The target is large ribosomal subunit protein uL23 from Spirochaetia.

Target sequence: MDYNDVIIRPVLSEKSTELSESAKYVFRVSLKANKHMIKKAVKEIFNVTAERVNVLIVRGKQKRVRHQYGITPAWKKAIVTLKEGEKIDLFENQ

Starting minibinder sequence: SEEEEFDAAEREVAKIFRRLLRDGLRFVLFYVKQLIAGARESPAFKRFLKSERFERYAEELRRKDPELFRRFMRVFRRKLRELEEELAAQ

Folding the sequences together gives this model.
Amino acid sequence: MDYNDVIIRPVLSEKSTELSESAKYVFRVSLKANKHMIKKAVKEIFNVTAERVNVLIVRGKQKRVRHQYGITPAWKKAIVTLKEGEKIDLFENQ
Amino acid sequence: SEEEEFDAAEREVAKIFRRLLRDGLRFVLFYVKQLIAGARESPAFKRFLKSERFERYAEELRRKDPELFRRFMRVFRRKLRELEEELAAQ
């Protein structure tokens, strides 16, 4: 699995922004990804060393589309903690 | 083969450009870093990023979203230059 397919994209939220102040970064990752794959992808993509990776499955939510209800697919969230002093710059414009 | 690696690079770049268009300005640096990681790992990928085929994807981006294109190219050119300096120092 390519590193670009392991980490799908950063998770943007008020909480994830607060976590980045503590060297913790939240990503949506492949359901097939494990902690080892995520640590490696972070090193290869961002050139930083992850001290800890915590993963969890976020269950789907009920959603209404065209007068029908469905459940959105589950996805895997990774919270990546970096070594002290390291950062990931995820957003150029601030 | 080198042709196979070049075509594989194109497939990855096409994916990244689709995702960039989907996600917009806030994700420019994230997707540029993915391109740079590919170029660091593979000389063929780096050659593709300098090729006429890559320019076609960049032109498509410019046509679809000029502001996104300008931001992407500014960040991309800077990061590619940094990579080339890094590789030259090895």

All structures and changes in binding described here are computational predictions, and none has been confirmed by measurement.

The first design, K15R/R22V/A37E, is predicted to weaken binding. In the starting binder, Lys15 forms a salt bridge with target Asp5, Arg22 grazes target Arg9, and Ala37 packs against target Ile45. The variant cannot be placed reliably on the target. A glutamate may sit poorly beside the nonpolar Ile45, but the three swaps cannot be judged separately, and the start remains the running best.

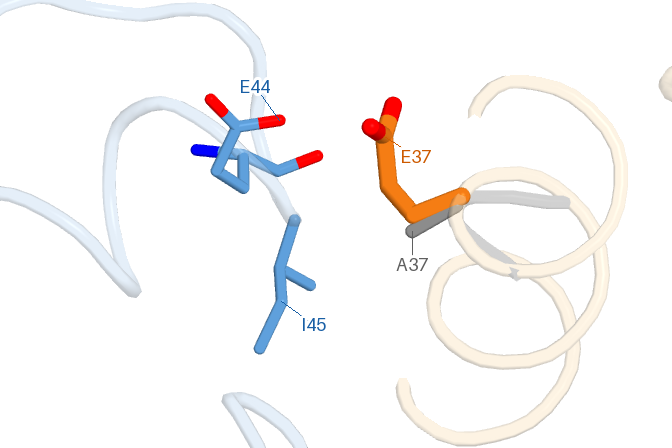
A37E near target Glu44 and Ile45, with the variant laid onto the earlier design's pose and the old side chain in gray, the new one in orange and target residues in blue. These views use one predicted model apiece and draw its polar contacts as dashes; only those that persist from model to model count as bonds in the text.

With R71K, predicted binding is essentially unchanged. Arg71, in the binder's fifth helix, has no persistent contact, whereas the lysine hydrogen-bonds to the backbone of target Glu92. Binder Asp23 also gains a salt bridge with target Arg9. These additions bring no clear benefit, and the swap is not kept.

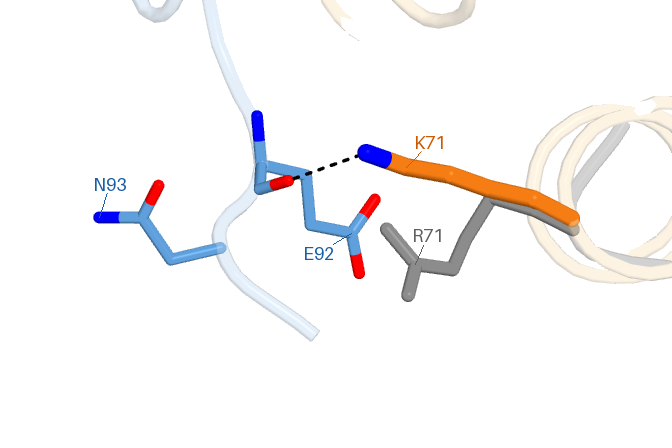
R71K with target Glu92 and Asn93.

R22N leaves predicted binding about where it was. The asparagine, in the binder's first helix, gives up the arginine's glancing contact with target Arg9, while binder Leu29 and Arg78 lose their contacts with target Glu92. These interactions appear to count for little, and the running best stands.

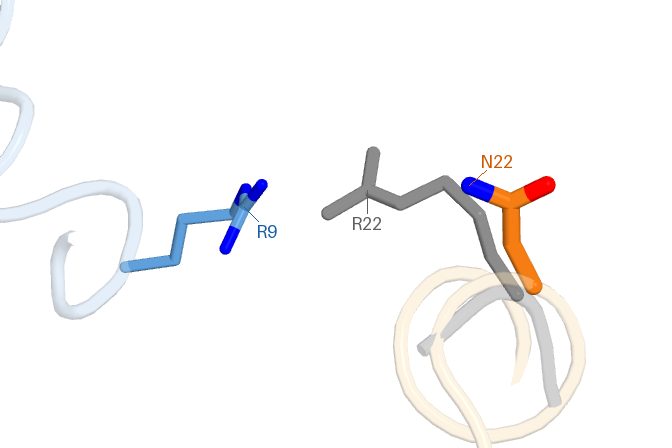
R22N with target Arg9.

For L29K, predicted binding is again roughly unchanged. Leu29, in the binder's second helix, packs along the target loop from Asp89 to Glu92. The lysine variant has no dependable modelled pose, so the result is weak evidence that a charge is tolerated here. Leucine stays.

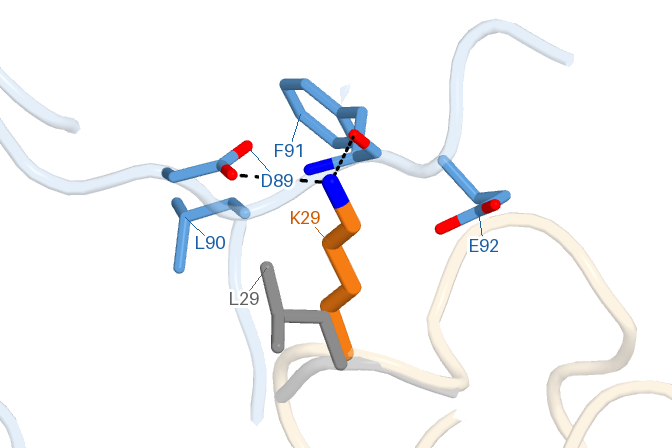
L29K with target Asp89, Leu90, Phe91 and Glu92.

D23K is predicted to weaken binding. Asp23, in the binder's first helix, only brushes target Arg9. A lysine would put a positive charge near that arginine, so repulsion is plausible, although the variant's placement is too uncertain to show it. The aspartate is retained.

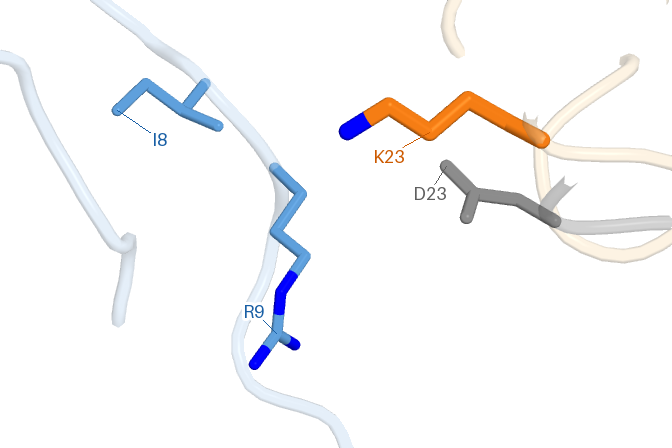
D23K with target Ile8 and Arg9.

With F27Y, predicted binding is improved. Phe27, in the loop between the binder's first two helices, packs against target Pro10 and Leu12. Tyrosine preserves this packing and extends it to target Arg9, probably because a ring with a polar tip suits a patch where nonpolar and charged residues meet. Although binder Lys33 loses its hydrogen bond to the backbone of target Asp89, this design becomes the running best.

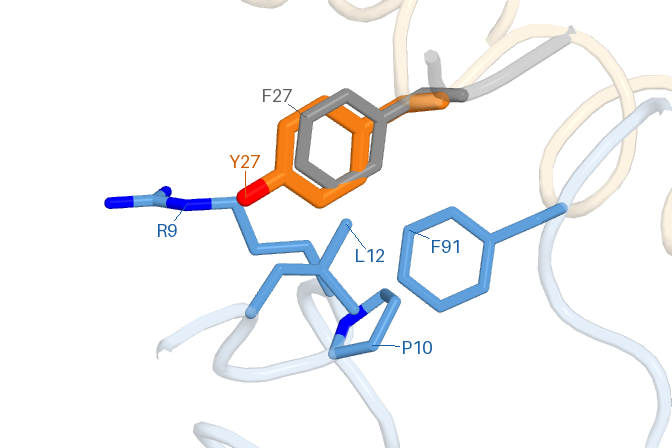
F27Y with target Arg9, Pro10, Leu12 and Phe91.

At the neighbouring loop position, R26L reduces predicted binding. In the running best, Arg26 packs on target Leu12 and hydrogen-bonds to its backbone. Leucine cannot make that bond, though it packs on target Leu12 and Phe91, and binder Arg78 loses its salt bridge with target Glu92. The contacts identify no clear cause, but the added nonpolar packing brings no net gain, and the swap is dropped.

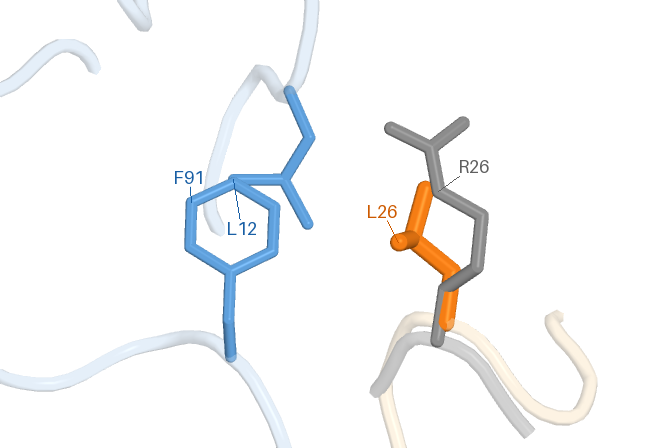
R26L with target Leu12 and Phe91.

The combination R26P/K33R/R78P is predicted to weaken binding. It replaces the binder residues that contact target Leu12, Phe46 and Glu92, respectively, and yields no reliable pose. Proline restricts the backbone and lacks an amide hydrogen, so it could distort the loop at position 26 or the helix at 78. No single swap can be blamed, and none is kept.

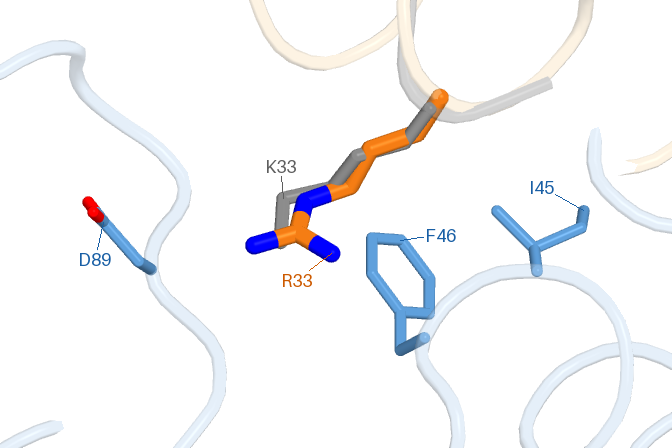
K33R with target Ile45, Phe46 and Asp89.

Predicted binding is also reduced by R22Y/K33R/V75T. Tyr22 removes a positive charge near target Arg9 but finds no lasting contact, and Arg33 packs on target Phe46 as the lysine did. Thr75 packs against and hydrogen-bonds to target Glu92, which the valine scarcely reached, while binder Leu29 loses contact with target Phe91. These mixed changes do not readily explain the decline, and the design is set aside.

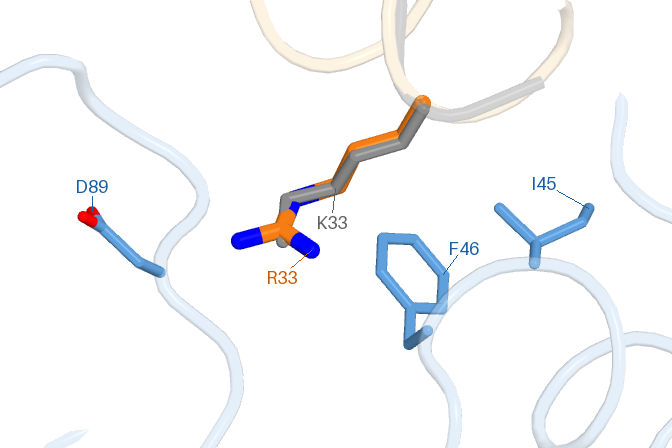
K33R beside target Ile45, Phe46 and Asp89.

Y27Q is predicted to weaken binding. The glutamine packs on target Pro10 and hydrogen-bonds to its backbone, but gives up the tyrosine's packing on target Arg9 and Leu12. Binder Gln34 also loses contact with target Ile45. A broad aromatic face seems more valuable here than a backbone hydrogen bond, and Tyr27 stays.

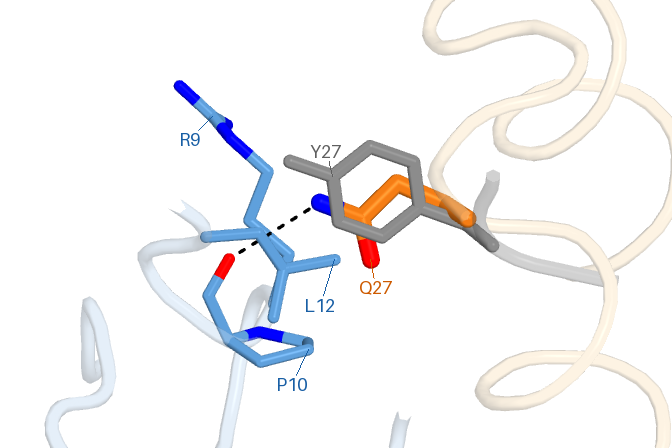
Y27Q with target Arg9, Pro10 and Leu12.

With L25M/G38K/R71K, predicted binding is greatly improved. Binder position 25 has no stable target contact before or after, and position 71 trades packing on target Gln94 for a hydrogen bond to its backbone. In the second helix, where Gly38 had no steady contact, Lys38 forms a salt bridge with target Asp2 and packs on target Tyr3. Nearby, binder Ala37 gains packing and a backbone hydrogen bond with Tyr3, and binder Gln34 gains a hydrogen bond to the backbone of target Asn4.

Lysine suits this site, offering a charged tip to the aspartate and a nonpolar stem to the ring, and it favors a helix more than glycine does. G38K is thus a plausible contributor, but it is not tested alone. All three swaps pass into the new running best.

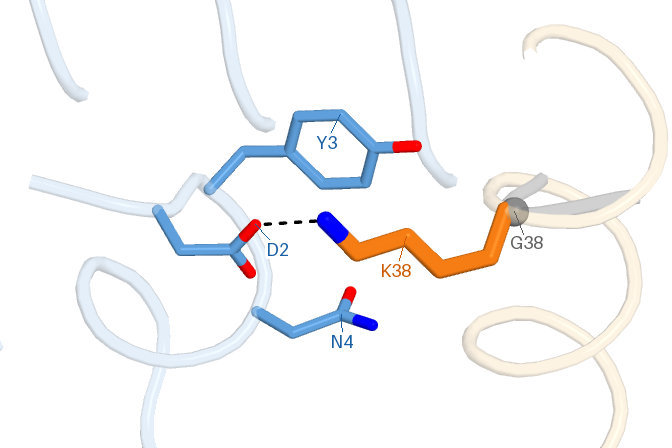
G38K with target Asp2, Tyr3 and Asn4.

E41K reduces predicted binding. Glu41, further along the binder's second helix, packs on and hydrogen-bonds to target Tyr3, despite lying near the like-charged target Glu44. Lysine makes a salt bridge with Glu44, but the Tyr3 contacts of both positions 41 and 37 disappear, as does the packing of binder Gln34 on target Ile45. Holding Tyr3 apparently matters more than matching charges, so Glu41 remains.

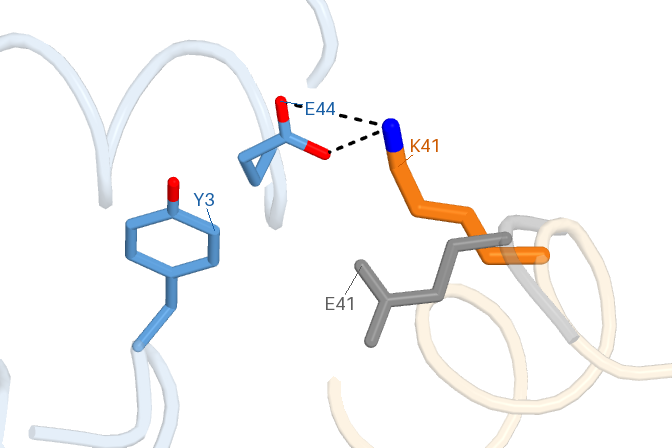
E41K with target Tyr3 and Glu44.

After K71E, predicted binding is nearly unchanged. The lysine's hydrogen bond to the backbone of target Gln94 is lost, and the glutamate finds no regular partner. Tolerance of a charge reversal suggests that this contact with the target's C-terminus contributes little. The running best keeps Lys71.

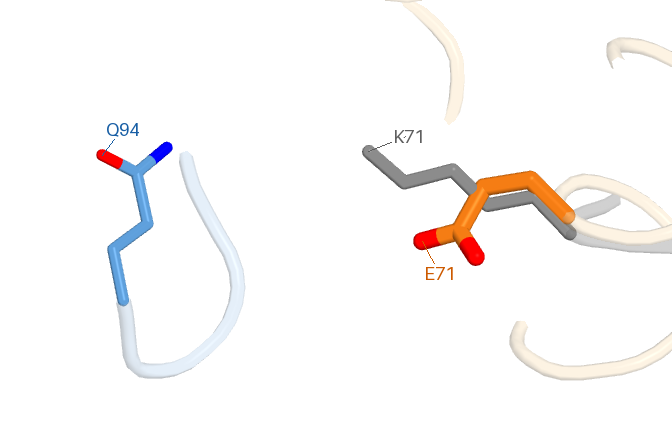
K71E with target Gln94.

A37R is predicted to weaken binding sharply. Binder Ala37 lies against target Tyr3, close enough for its backbone to hydrogen-bond to that residue. The arginine variant has no trustworthy pose, but a long side chain probably cannot fit where the helix approaches the target so closely. Alanine is retained.

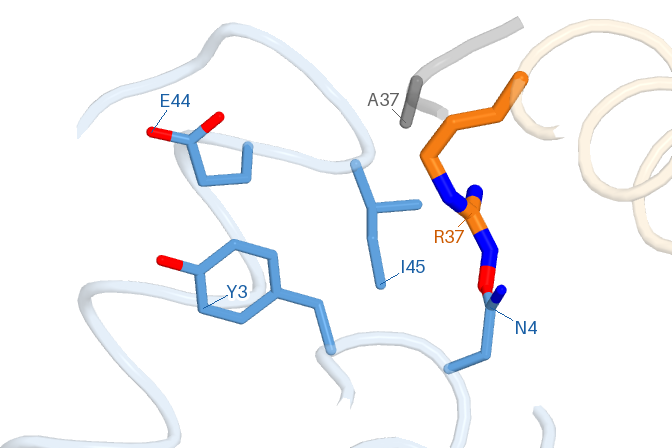
A37R with target Tyr3, Asn4, Glu44 and Ile45.

With L29Y/K38L/R40K, predicted binding is greatly reduced. Tyr29 keeps the leucine's packing on target Asp89 and Leu90 and adds packing and a hydrogen bond with target Glu92, while Lys40 loses the arginine's faint contact with target Glu44. Leu38 packs on target Asn4, giving up the lysine's contacts with target Asp2 and Tyr3. Binder Glu12 also loses its hydrogen bond to Asn4 and lies near the like-charged target Asp5. Losing Lys38 is a likely cause, though not an isolated one, and the design is discarded.

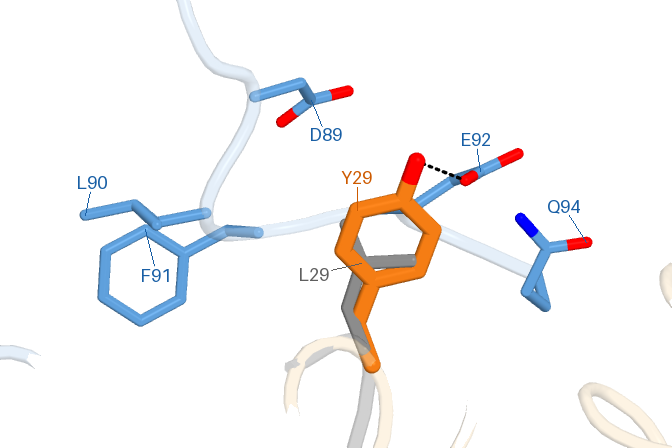
L29Y with target Asp89, Leu90, Phe91, Glu92 and Gln94.

K15M/R22N/Y27E is predicted to weaken binding substantially, and its position on the target is unresolved. Methionine cannot reproduce the salt bridge from binder Lys15 to target Asp5, and glutamate lacks the ring that covers target Arg9, Pro10 and Leu12. R22N, which removes a like charge near Arg9, made little difference alone in the starting binder, so the other two swaps are the likelier causes. None is carried forward.

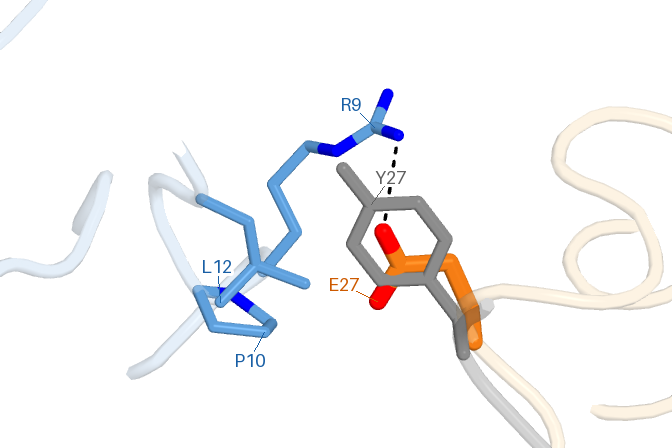
Y27E with target Arg9, Pro10 and Leu12.

R26E leaves predicted binding much the same. The arginine's packing and hydrogen bond with target Leu12 give way to marginal contacts with target Leu12 and Leu90. That bond therefore seems dispensable, and its loss is unlikely to explain the R26L result by itself. This position may simply prefer a polar side chain. Arg26 stays.

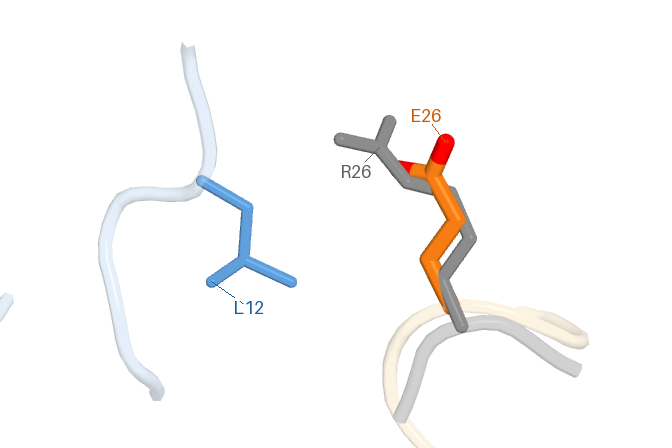
R26E with target Leu12.

The best design overall carries L25M/F27Y/G38K/R71K. Its modelled interface is confident, and predicted binding is greatly improved over the start.

Final sequence: SEEEEFDAAEREVAKIFRRLLRDGMRYVLFYVKQLIAKARESPAFKRFLKSERFERYAEELRRKDPELFRKFMRVFRRKLRELEEELAAQ

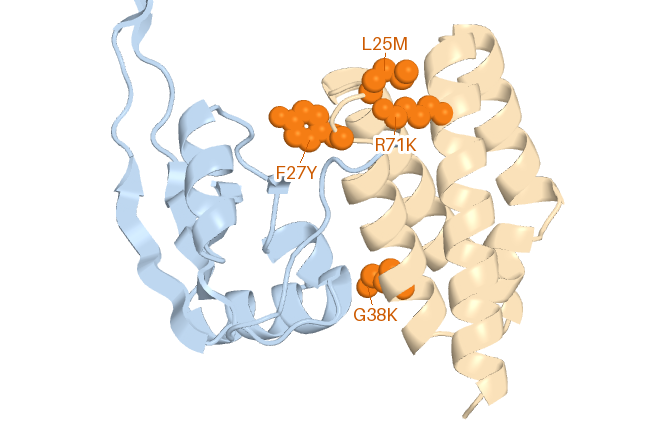
The final complex, with the target in pale blue, the binder in pale orange and side chains that differ from the start as orange spheres.

The predictions favor a binder that holds two parts of this target. At target Arg9, Pro10 and Leu12, binder position 27 needs an aromatic ring, with tyrosine preferred to phenylalanine. At target Asp2, Tyr3 and Asn4, they favor a small residue at 37 and glutamate at 41, together with lysine at 38, whose support comes only from combined swaps.

Around these, binder Phe30 packs on target Ile7 through Pro10 and on Phe46, binder Gln34 hydrogen-bonds to target Asn4, and binder Lys15 and Arg19 pair with target Asp5. Binder Leu29 and Lys33 add packing on target Leu90 and Phe46, respectively. These roles rest mainly on modelled contacts, whereas swaps suggest that positions 22 and 71 are more forgiving.

The predictions argue against bulk at 37, loss of the ring at 27, leucine at 26, and lysine at 23 or 41. They give no reason to pursue extra hydrogen bonds to target Glu92, or to trade the packing around target Tyr3 for a new salt bridge.